How does a small protein grip a surface that mixes acidic side chains, broad tryptophan rings and a hydrophobic pocket edged by polar backbone? Each needs a different chemical partner. That is the problem a RimJ/RimL family protein N-acetyltransferase from Halobacteriales poses for a 72-residue minibinder.

Target sequence: MPGATFLEGDRVDLCTIETEDAEFLTEALNDPEVRVPLGIAEPQNETQHEEWIEEEVSSDDGFNLLVVAGDEPIGVINSNWMSERHGHAVMSAWIASDAHGQGYGTDATTTFIDFLIGERRMETVRAEAFAFNEKSNAMLQSIGMERVGTIPNWAFVDGEHHDSHIYAVTADQWRNRD

Starting binder: MDPEGKSAKELLRILENQIHDFSRDEVYQIAKVFKRKAQKEPDADELYERVSAALVRNGFASILHRLFGPPF

Structure prediction before any mutation:
């Protein structure tokens, strides 16, 4: 069972991550359709995910939430680098491959940005996507984030180096995006 | 070495210049302590960009993702 609901989107809930979710994380993050666009080239087992939950998720250093649709875990969304003084946050997310193409990533992302800006007083939210990840780049643009930069040859994937695109949105841009 | 006894900037220089002297678990522990200490620094965002580059370009992207999150 997914943990407690912290935020409610239109299609997904963003829930607490609990130790029992390590099995889902292990399955999803070893799936090539998920791990390759994330630049993950190392296997990770269930014990390593349990340790991540205990050490990183349970700390006070950031926000890590399970994306849930129909009582099923389908991904993770987080912000683990923030400046409360300057009001900016770096966020990331991934969705398991069998849940792609249903608007879940968009709903999770917009719900989480609403929280970061509205409740955590962030002025700017920032995200990255590898240039070859067409779906993530399109999604970030579609929700109103602006591509503000590109880091050349950032990631080594499938024998080649790839650029990483940097996206940002300000609180004012977010509120006026419609 | 003991990461807790070093400043964020010292830990960053270790990761930039000596990262291959350490096991993967040691790199993780150094980066973890770095994250906690750097987050409170006036130049935290510059330090973040530098540690990200050090980890990714030396083959430790999974450590970066574990501590700071993956790309989209």
């Amino acid at each position: 069972m997914p943990g407690a609901t912290f935020l409610e989107g239109d299609r997904v809930d963003l829930c607490t991550i609990e130790t029992e979710d390590a099995e889902f994380l292990t399955e999803a993050l070893n799936d090539p359709e998920v791990r390759v666009p994330l630049g993950i080239a190392e296997p990770q087992n269930e014990t390593q995910h349990e340790e991540w939950i205990e050490e990183e998720v349970s700390s006070d250093d950031g926000f890590n939430l399970l994306v849930v649709a129909g009582d099923e875990p389908i991904g993770v969304i987080n912000s683990n680098w923030m400046s409360e003084r300057h009001g900016h946050a770096v966020m990331s997310a991934w969705i398991a491959s069998d849940a792609h193409g249903q608007g879940y990533g968009t709903d999770a992302t917009t719900t989480f940005i609403d929280f970061l800006i509205g409740e955590r007083r962030m002025e700017t939210v920032r995200a990255e996507a590898f240039a070859f990840n067409e779906k993530s780049n399109a999604m970030l643009q579609s929700i109103g984030m602006e591509r503000v930069g590109t880091i050349p040859n950032w990631a080594f994937v499938d024998g080649e180096h790839h650029d990483s695109h940097i996206y940002a949105v300000t609180a004012d841009q977010w509120r006026n995006r419609d | 070495m003991d990461p807790e006894g070093k400043s964020a900037k010292e830990l960053l220089r270790i990761l930039e210049n000596q990262i291959h002297d350490f096991s993967r678990d040691e790199v993780y522990q150094i980066a973890k302590v770095f994250k906690r200490k750097a987050q409170k620094e006036p130049d935290a965002d510059e330090l973040y960009e530098r540690v990200s580059a050090a980890l990714v370009r030396n083959g430790f992207a999974s450590i970066l993702h574990r501590l700071f999150g993956p790309p989209f």

Every structure and binding outcome here is a prediction, with no experimental measurement behind it. Each round makes substitutions in the baseline, the best binder so far, and they carry forward only if the variant ranks higher.

Q: If the binder carries Gly69 to Ala, does its predicted binding get stronger?

A: No, it weakens instead. This loop glycine sits lightly against target Asn78, Asn80 and Ser92. Alanine reaches target Val90, but binder Pro70 loses its packing against target Leu38, suggesting that even a methyl group shifts the loop.

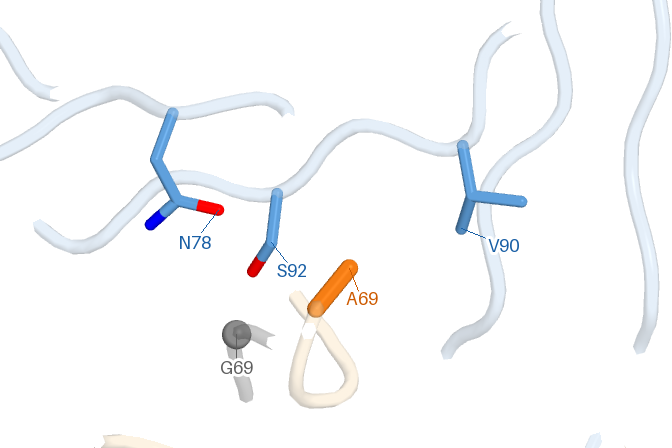
Gly69 to Ala, with the old residue gray, the new one orange, and target Asn78, Val90 and Ser92 blue. Each close-up shows one of several predicted models, with close polar atoms joined by dashes; the description keeps to bonds found in a majority of the models.

Q: True or false: Gly59 to Ser weakens predicted binding.

A: False; it barely shifts, and the baseline stays. This loop glycine only grazes target Glu42, and serine finds no steady partner.

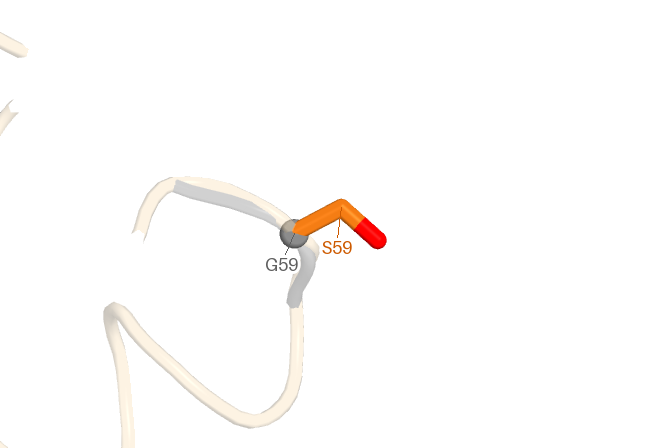
Gly59 to Ser, with no target residue close enough to draw.

Q: Are His20 to Asp and Ile63 to Val together beneficial, detrimental or neutral?

A: Beneficial, by prediction, and both carry forward. Neither position, in helices 1 and 4 respectively, holds a target contact before or after. Elsewhere, binder Ala38 gains packing against target Trp81, and the backbone of binder Pro42 hydrogen-bonds to target His86. The effect may be indirect, and neither substitution can claim it alone.

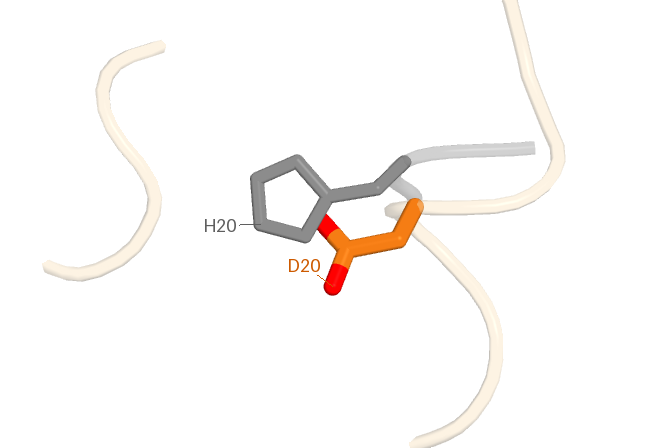
His20 to Asp, with no target residue near enough to show.

Q: What does His65 to Gln do to predicted affinity?

A: It reduces it. Histidine, in helix 4, has no steady contact, whereas glutamine rests against target Ile40 and hydrogen-bonds to target Gln44. However, binder Tyr28, Ala38 and Pro42 lose contacts, which may outweigh the local gain.

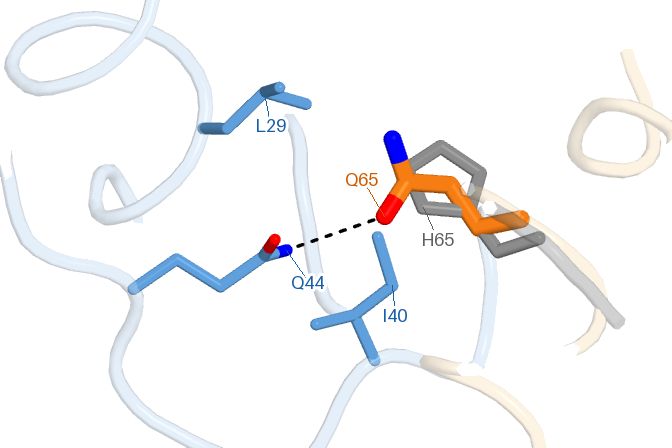
His65 to Gln beside target Leu29, Ile40 and Gln44.

Q: Is combining Arg24 to Gln, Lys32 to Phe, Pro42 to Asn and Asp45 to Tyr favourable for binding?

A: No, it is predicted to be highly unfavourable. Binder position 32 trades salt bridges with target Glu55 and Glu56 for packing against the latter, while positions 42 and 45 lose hydrogen bonds to target His86 and His88. Lost polar pairing is a plausible cause, though no substitution is isolated.

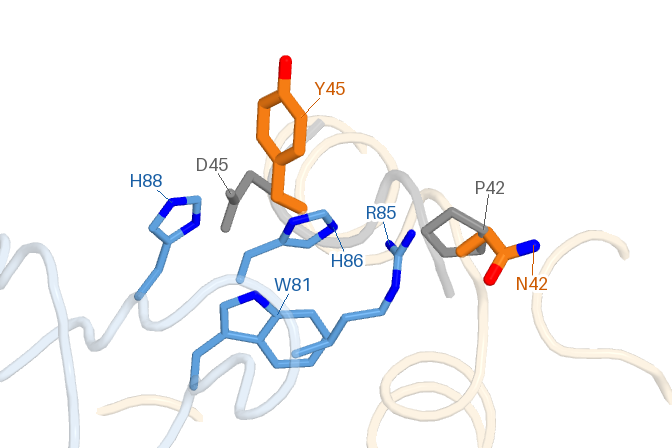
Asp45 to Tyr and Pro42 to Asn near target Trp81, Arg85, His86 and His88.

Q: With Glu49 to Arg, is the binder expected to hold on more tightly?

A: No, predicted binding weakens. The glutamate in helix 3 forms a salt bridge with target Arg126. Arginine makes no lasting contact, probably because like charges now face each other.

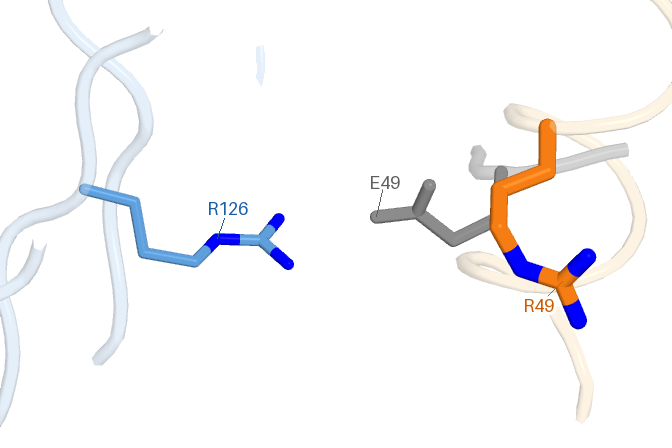
Glu49 to Arg beside target Arg126.

Q: True or false: Ala38 to Gly weakens predicted binding.

A: False, it strengthens it, and Gly38 joins the baseline. Alanine, in helix 2, packs against target Trp81, which glycine only brushes. Binder Phe34 now meets that ring, and binder Lys35 gains a salt bridge with target Glu56. Removing the methyl group may let these neighbours settle better.

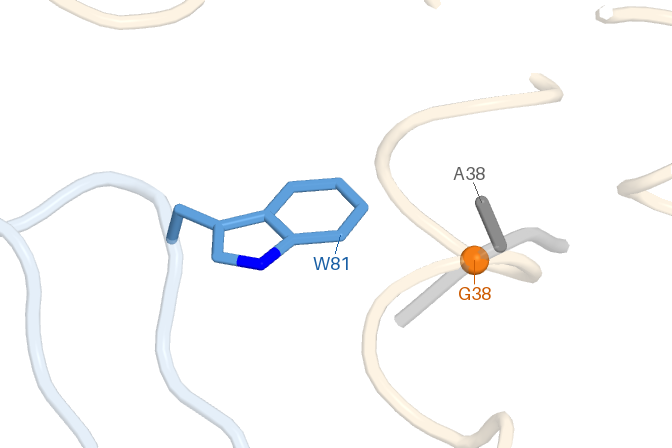
Ala38 to Gly beside target Trp81.

Q: Which label fits Phe72 to Pro: beneficial, detrimental or neutral?

A: Detrimental, with a large predicted loss. The terminal phenylalanine fills a target pocket that includes Met91, Ala93, Ala127, Met139 and Leu140, while its backbone hydrogen-bonds to target Glu128 and Asn133. Proline merely rests against Glu128, presumably because it lacks both the reach and the backbone NH.

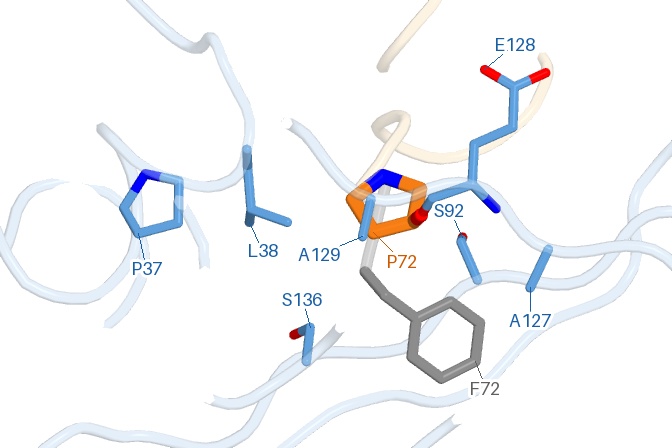
Phe72 to Pro near target Leu38, Ser92, Ala127 and Glu128.

Q: What does Gly69 to Gln do to computed affinity?

A: It lowers it. Where glycine hardly makes contact, glutamine packs against target Val90 and Ser92 and hydrogen-bonds to the backbone of target Asn80. Yet binder Tyr28 and Lys35 lose polar links to target Glu55 and Glu56. As with alanine, fitting a side chain here seems to cost contacts elsewhere.

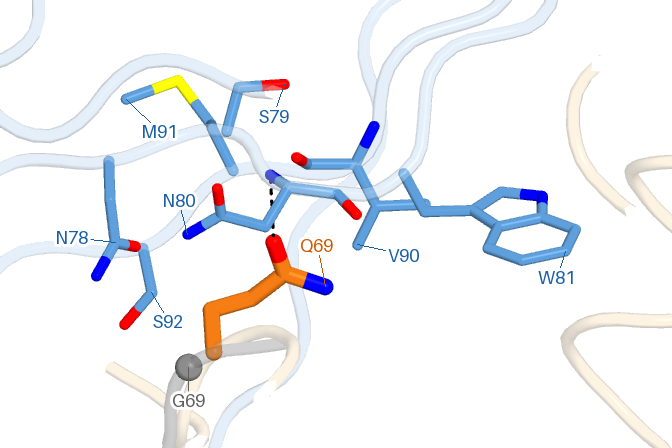
Gly69 to Gln among target Asn78, Asn80, Val90 and Ser92.

Q: Is Lys32 to Ile with Phe72 to Leu a favourable change?

A: No, predicted binding falls sharply. Isoleucine gives up the salt bridge with target Glu56. Leucine keeps the backbone hydrogen bonds but no longer packs against target Thr109, Ala127, Met139 or Leu140. Either the lost charge or the underfilled pocket could be responsible, or both.

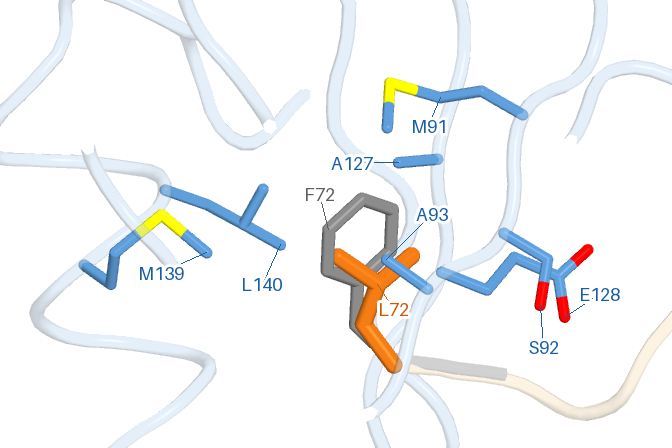
Phe72 to Leu with target Met91, Ala127, Met139 and Leu140.

Q: If the binder carries Glu49 to Asn, Arg57 to Gly, Leu67 to Phe and Phe68 to Met, does modelled binding strengthen?

A: No, it weakens greatly. Asn49 replaces the salt bridge to target Arg126 with a hydrogen bond, and Gly57 loses light contact with target Ile151 and Trp154. Binder positions 67 and 68 still pack against target Glu56 and Trp81, but binder Lys32 and Lys35 lose their salt bridges to Glu56. This round cannot separate the effects.

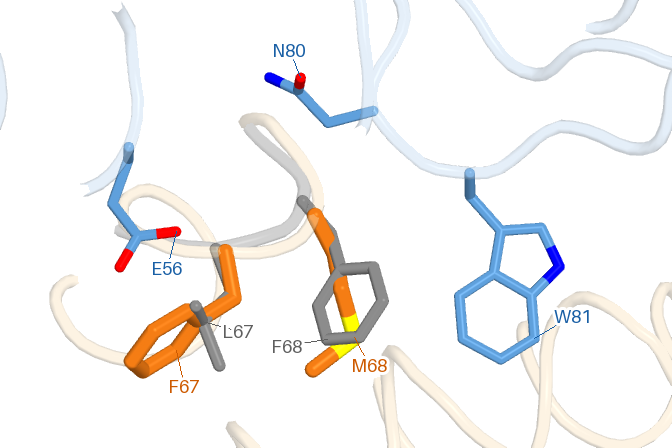
Phe68 to Met and Leu67 to Phe near target Glu56, Asn80 and Trp81.

Q: True or false: Arg66 to Asn weakens predicted binding.

A: True, and by a lot. Arginine, in helix 4, lies against target Trp52 and forms a salt bridge with target Glu55. Asparagine keeps the backbone hydrogen bond to Trp52 and gains a bond to target Gln44, but a short, neutral side chain apparently cannot replace the packing and charge.

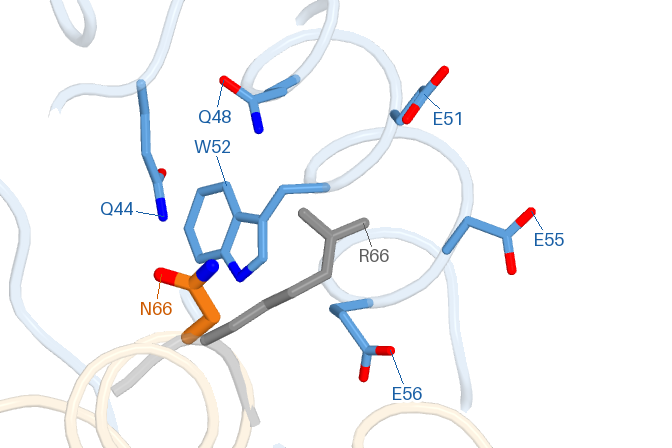
Arg66 to Asn near target Gln44, Trp52 and Glu55.

Q: Is Ala44 to Pro with Pro70 to Ile beneficial, detrimental or neutral?

A: Detrimental, in the prediction. Binder position 44 keeps its contacts with target Trp81. Ile70 still touches target Leu38 and adds target Trp94, but loses the backbone hydrogen bond to target Ser92. Pro70 may help shape the tail, though neither substitution is tested alone.

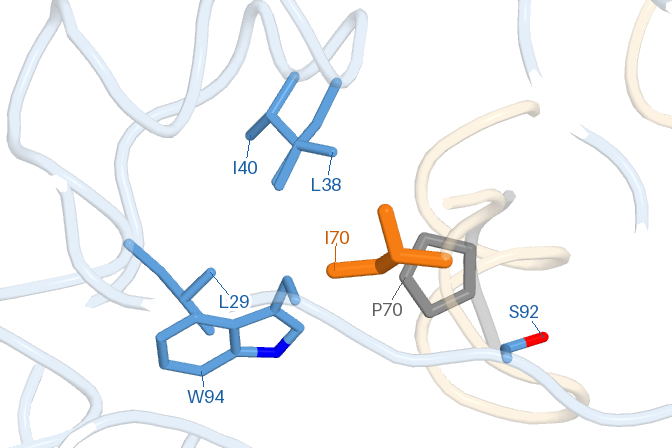
Pro70 to Ile near target Leu38, Ser92 and Trp94.

Q: What do Phe34 to Ala, Arg36 to Asn, Tyr48 to Arg and Gly69 to Tyr do to predicted affinity?

A: They reduce it drastically. In the baseline, binder Phe34 and Tyr48 lie against target Trp81, binder Arg36 touches target Asp61, and Gly69 skims the target's strands. The variant cannot be placed reliably on the target, so there are no new contacts to explain the loss.

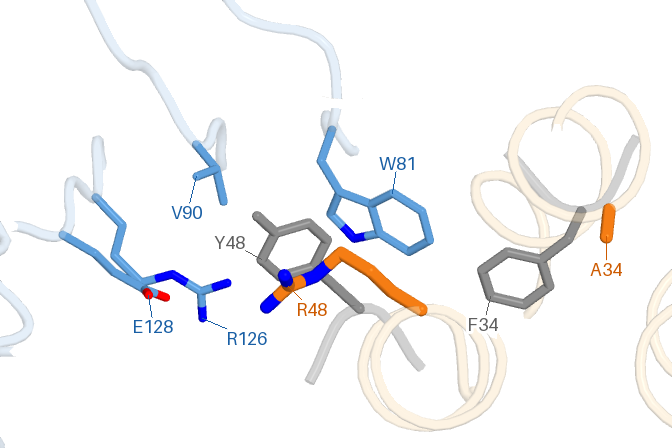
Tyr48 to Arg and Phe34 to Ala with target Trp81, Val90, Arg126 and Glu128.

Q: Is Leu67 to Val favourable for binding?

A: Yes, it is predicted to be favourable, and the variant becomes the baseline. Leucine, in helix 4, packs against target Glu56, while valine only grazes it and target Asn80. Binder Lys32 also loses its salt bridge to Glu56, so the contacts do not explain the gain.

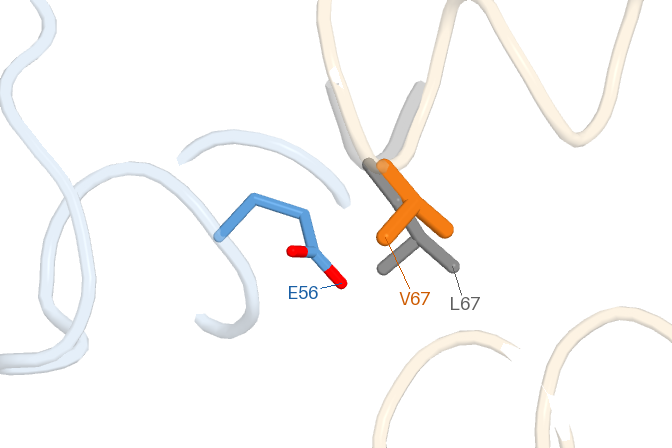
Leu67 to Val beside target Glu56.

Q: If the binder carries Arg24 to Lys, Pro42 to Asp, Leu64 to Phe and Val67 to Leu, does predicted binding get stronger?

A: Yes, and all are kept. In its loop, Asp42 adds a salt bridge with target Arg85 while retaining the backbone bond to target His86. Lys24 preserves the salt bridge with target Glu42, position 64 still has no steady contact, and the restored Leu67 touches only lightly. Binder Lys32 regains its bridge to target Glu56. The added charge pairs may explain the gain, but credit belongs to the group.

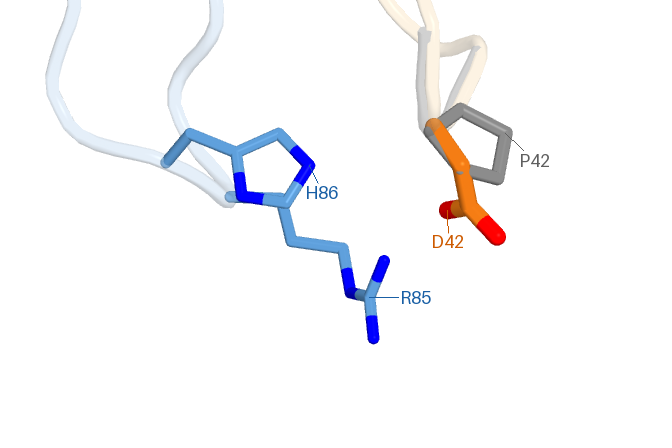
Pro42 to Asp beside target Arg85 and His86.

That round gives the best design overall, predicted to bind far better than the start. It carries His20 to Asp, Arg24 to Lys, Ala38 to Gly, Pro42 to Asp, Ile63 to Val and Leu64 to Phe.

Final binder: MDPEGKSAKELLRILENQIDDFSKDEVYQIAKVFKRKGQKEDDADELYERVSAALVRNGFASVFHRLFGPPF

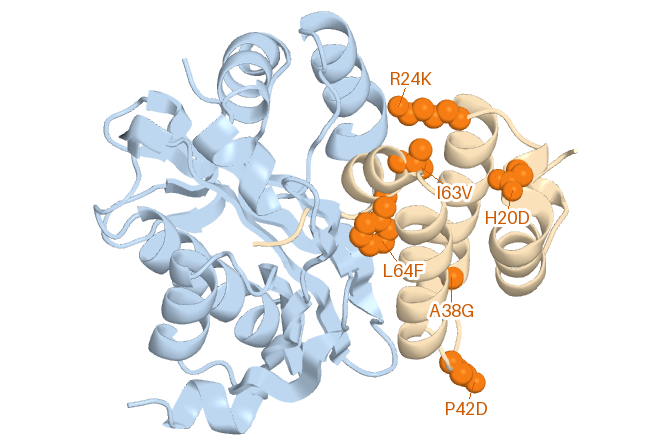
The final complex, with the target pale blue, the binder pale orange and side chains that differ from the start as orange spheres.

For this target, the predictions favour a large hydrophobic side chain, phenylalanine, at binder position 72 to fill the pocket, and a long, positive arginine at 66 to meet target Trp52 and Glu55. In the best model, binder aromatics Phe34, Tyr48 and Phe68 surround target Trp81, with glycine preferred over alanine at nearby position 38, and helix 3 rests against target Trp154.

They also favour matched polar groups, most clearly binder Glu49 opposite target Arg126. With support only from contacts and combined substitutions, they suggest positive residues at binder positions 24 and 32 for target Glu42 and Glu56, and aspartates at 42 and 45 for target Arg85 and His88.

The predictions argue against adding a side chain at binder Gly69, reversing the charge at 49, or shortening Arg66 or Phe72. They also caution against judging a substitution by its new contacts alone, since these can come with losses elsewhere in the interface.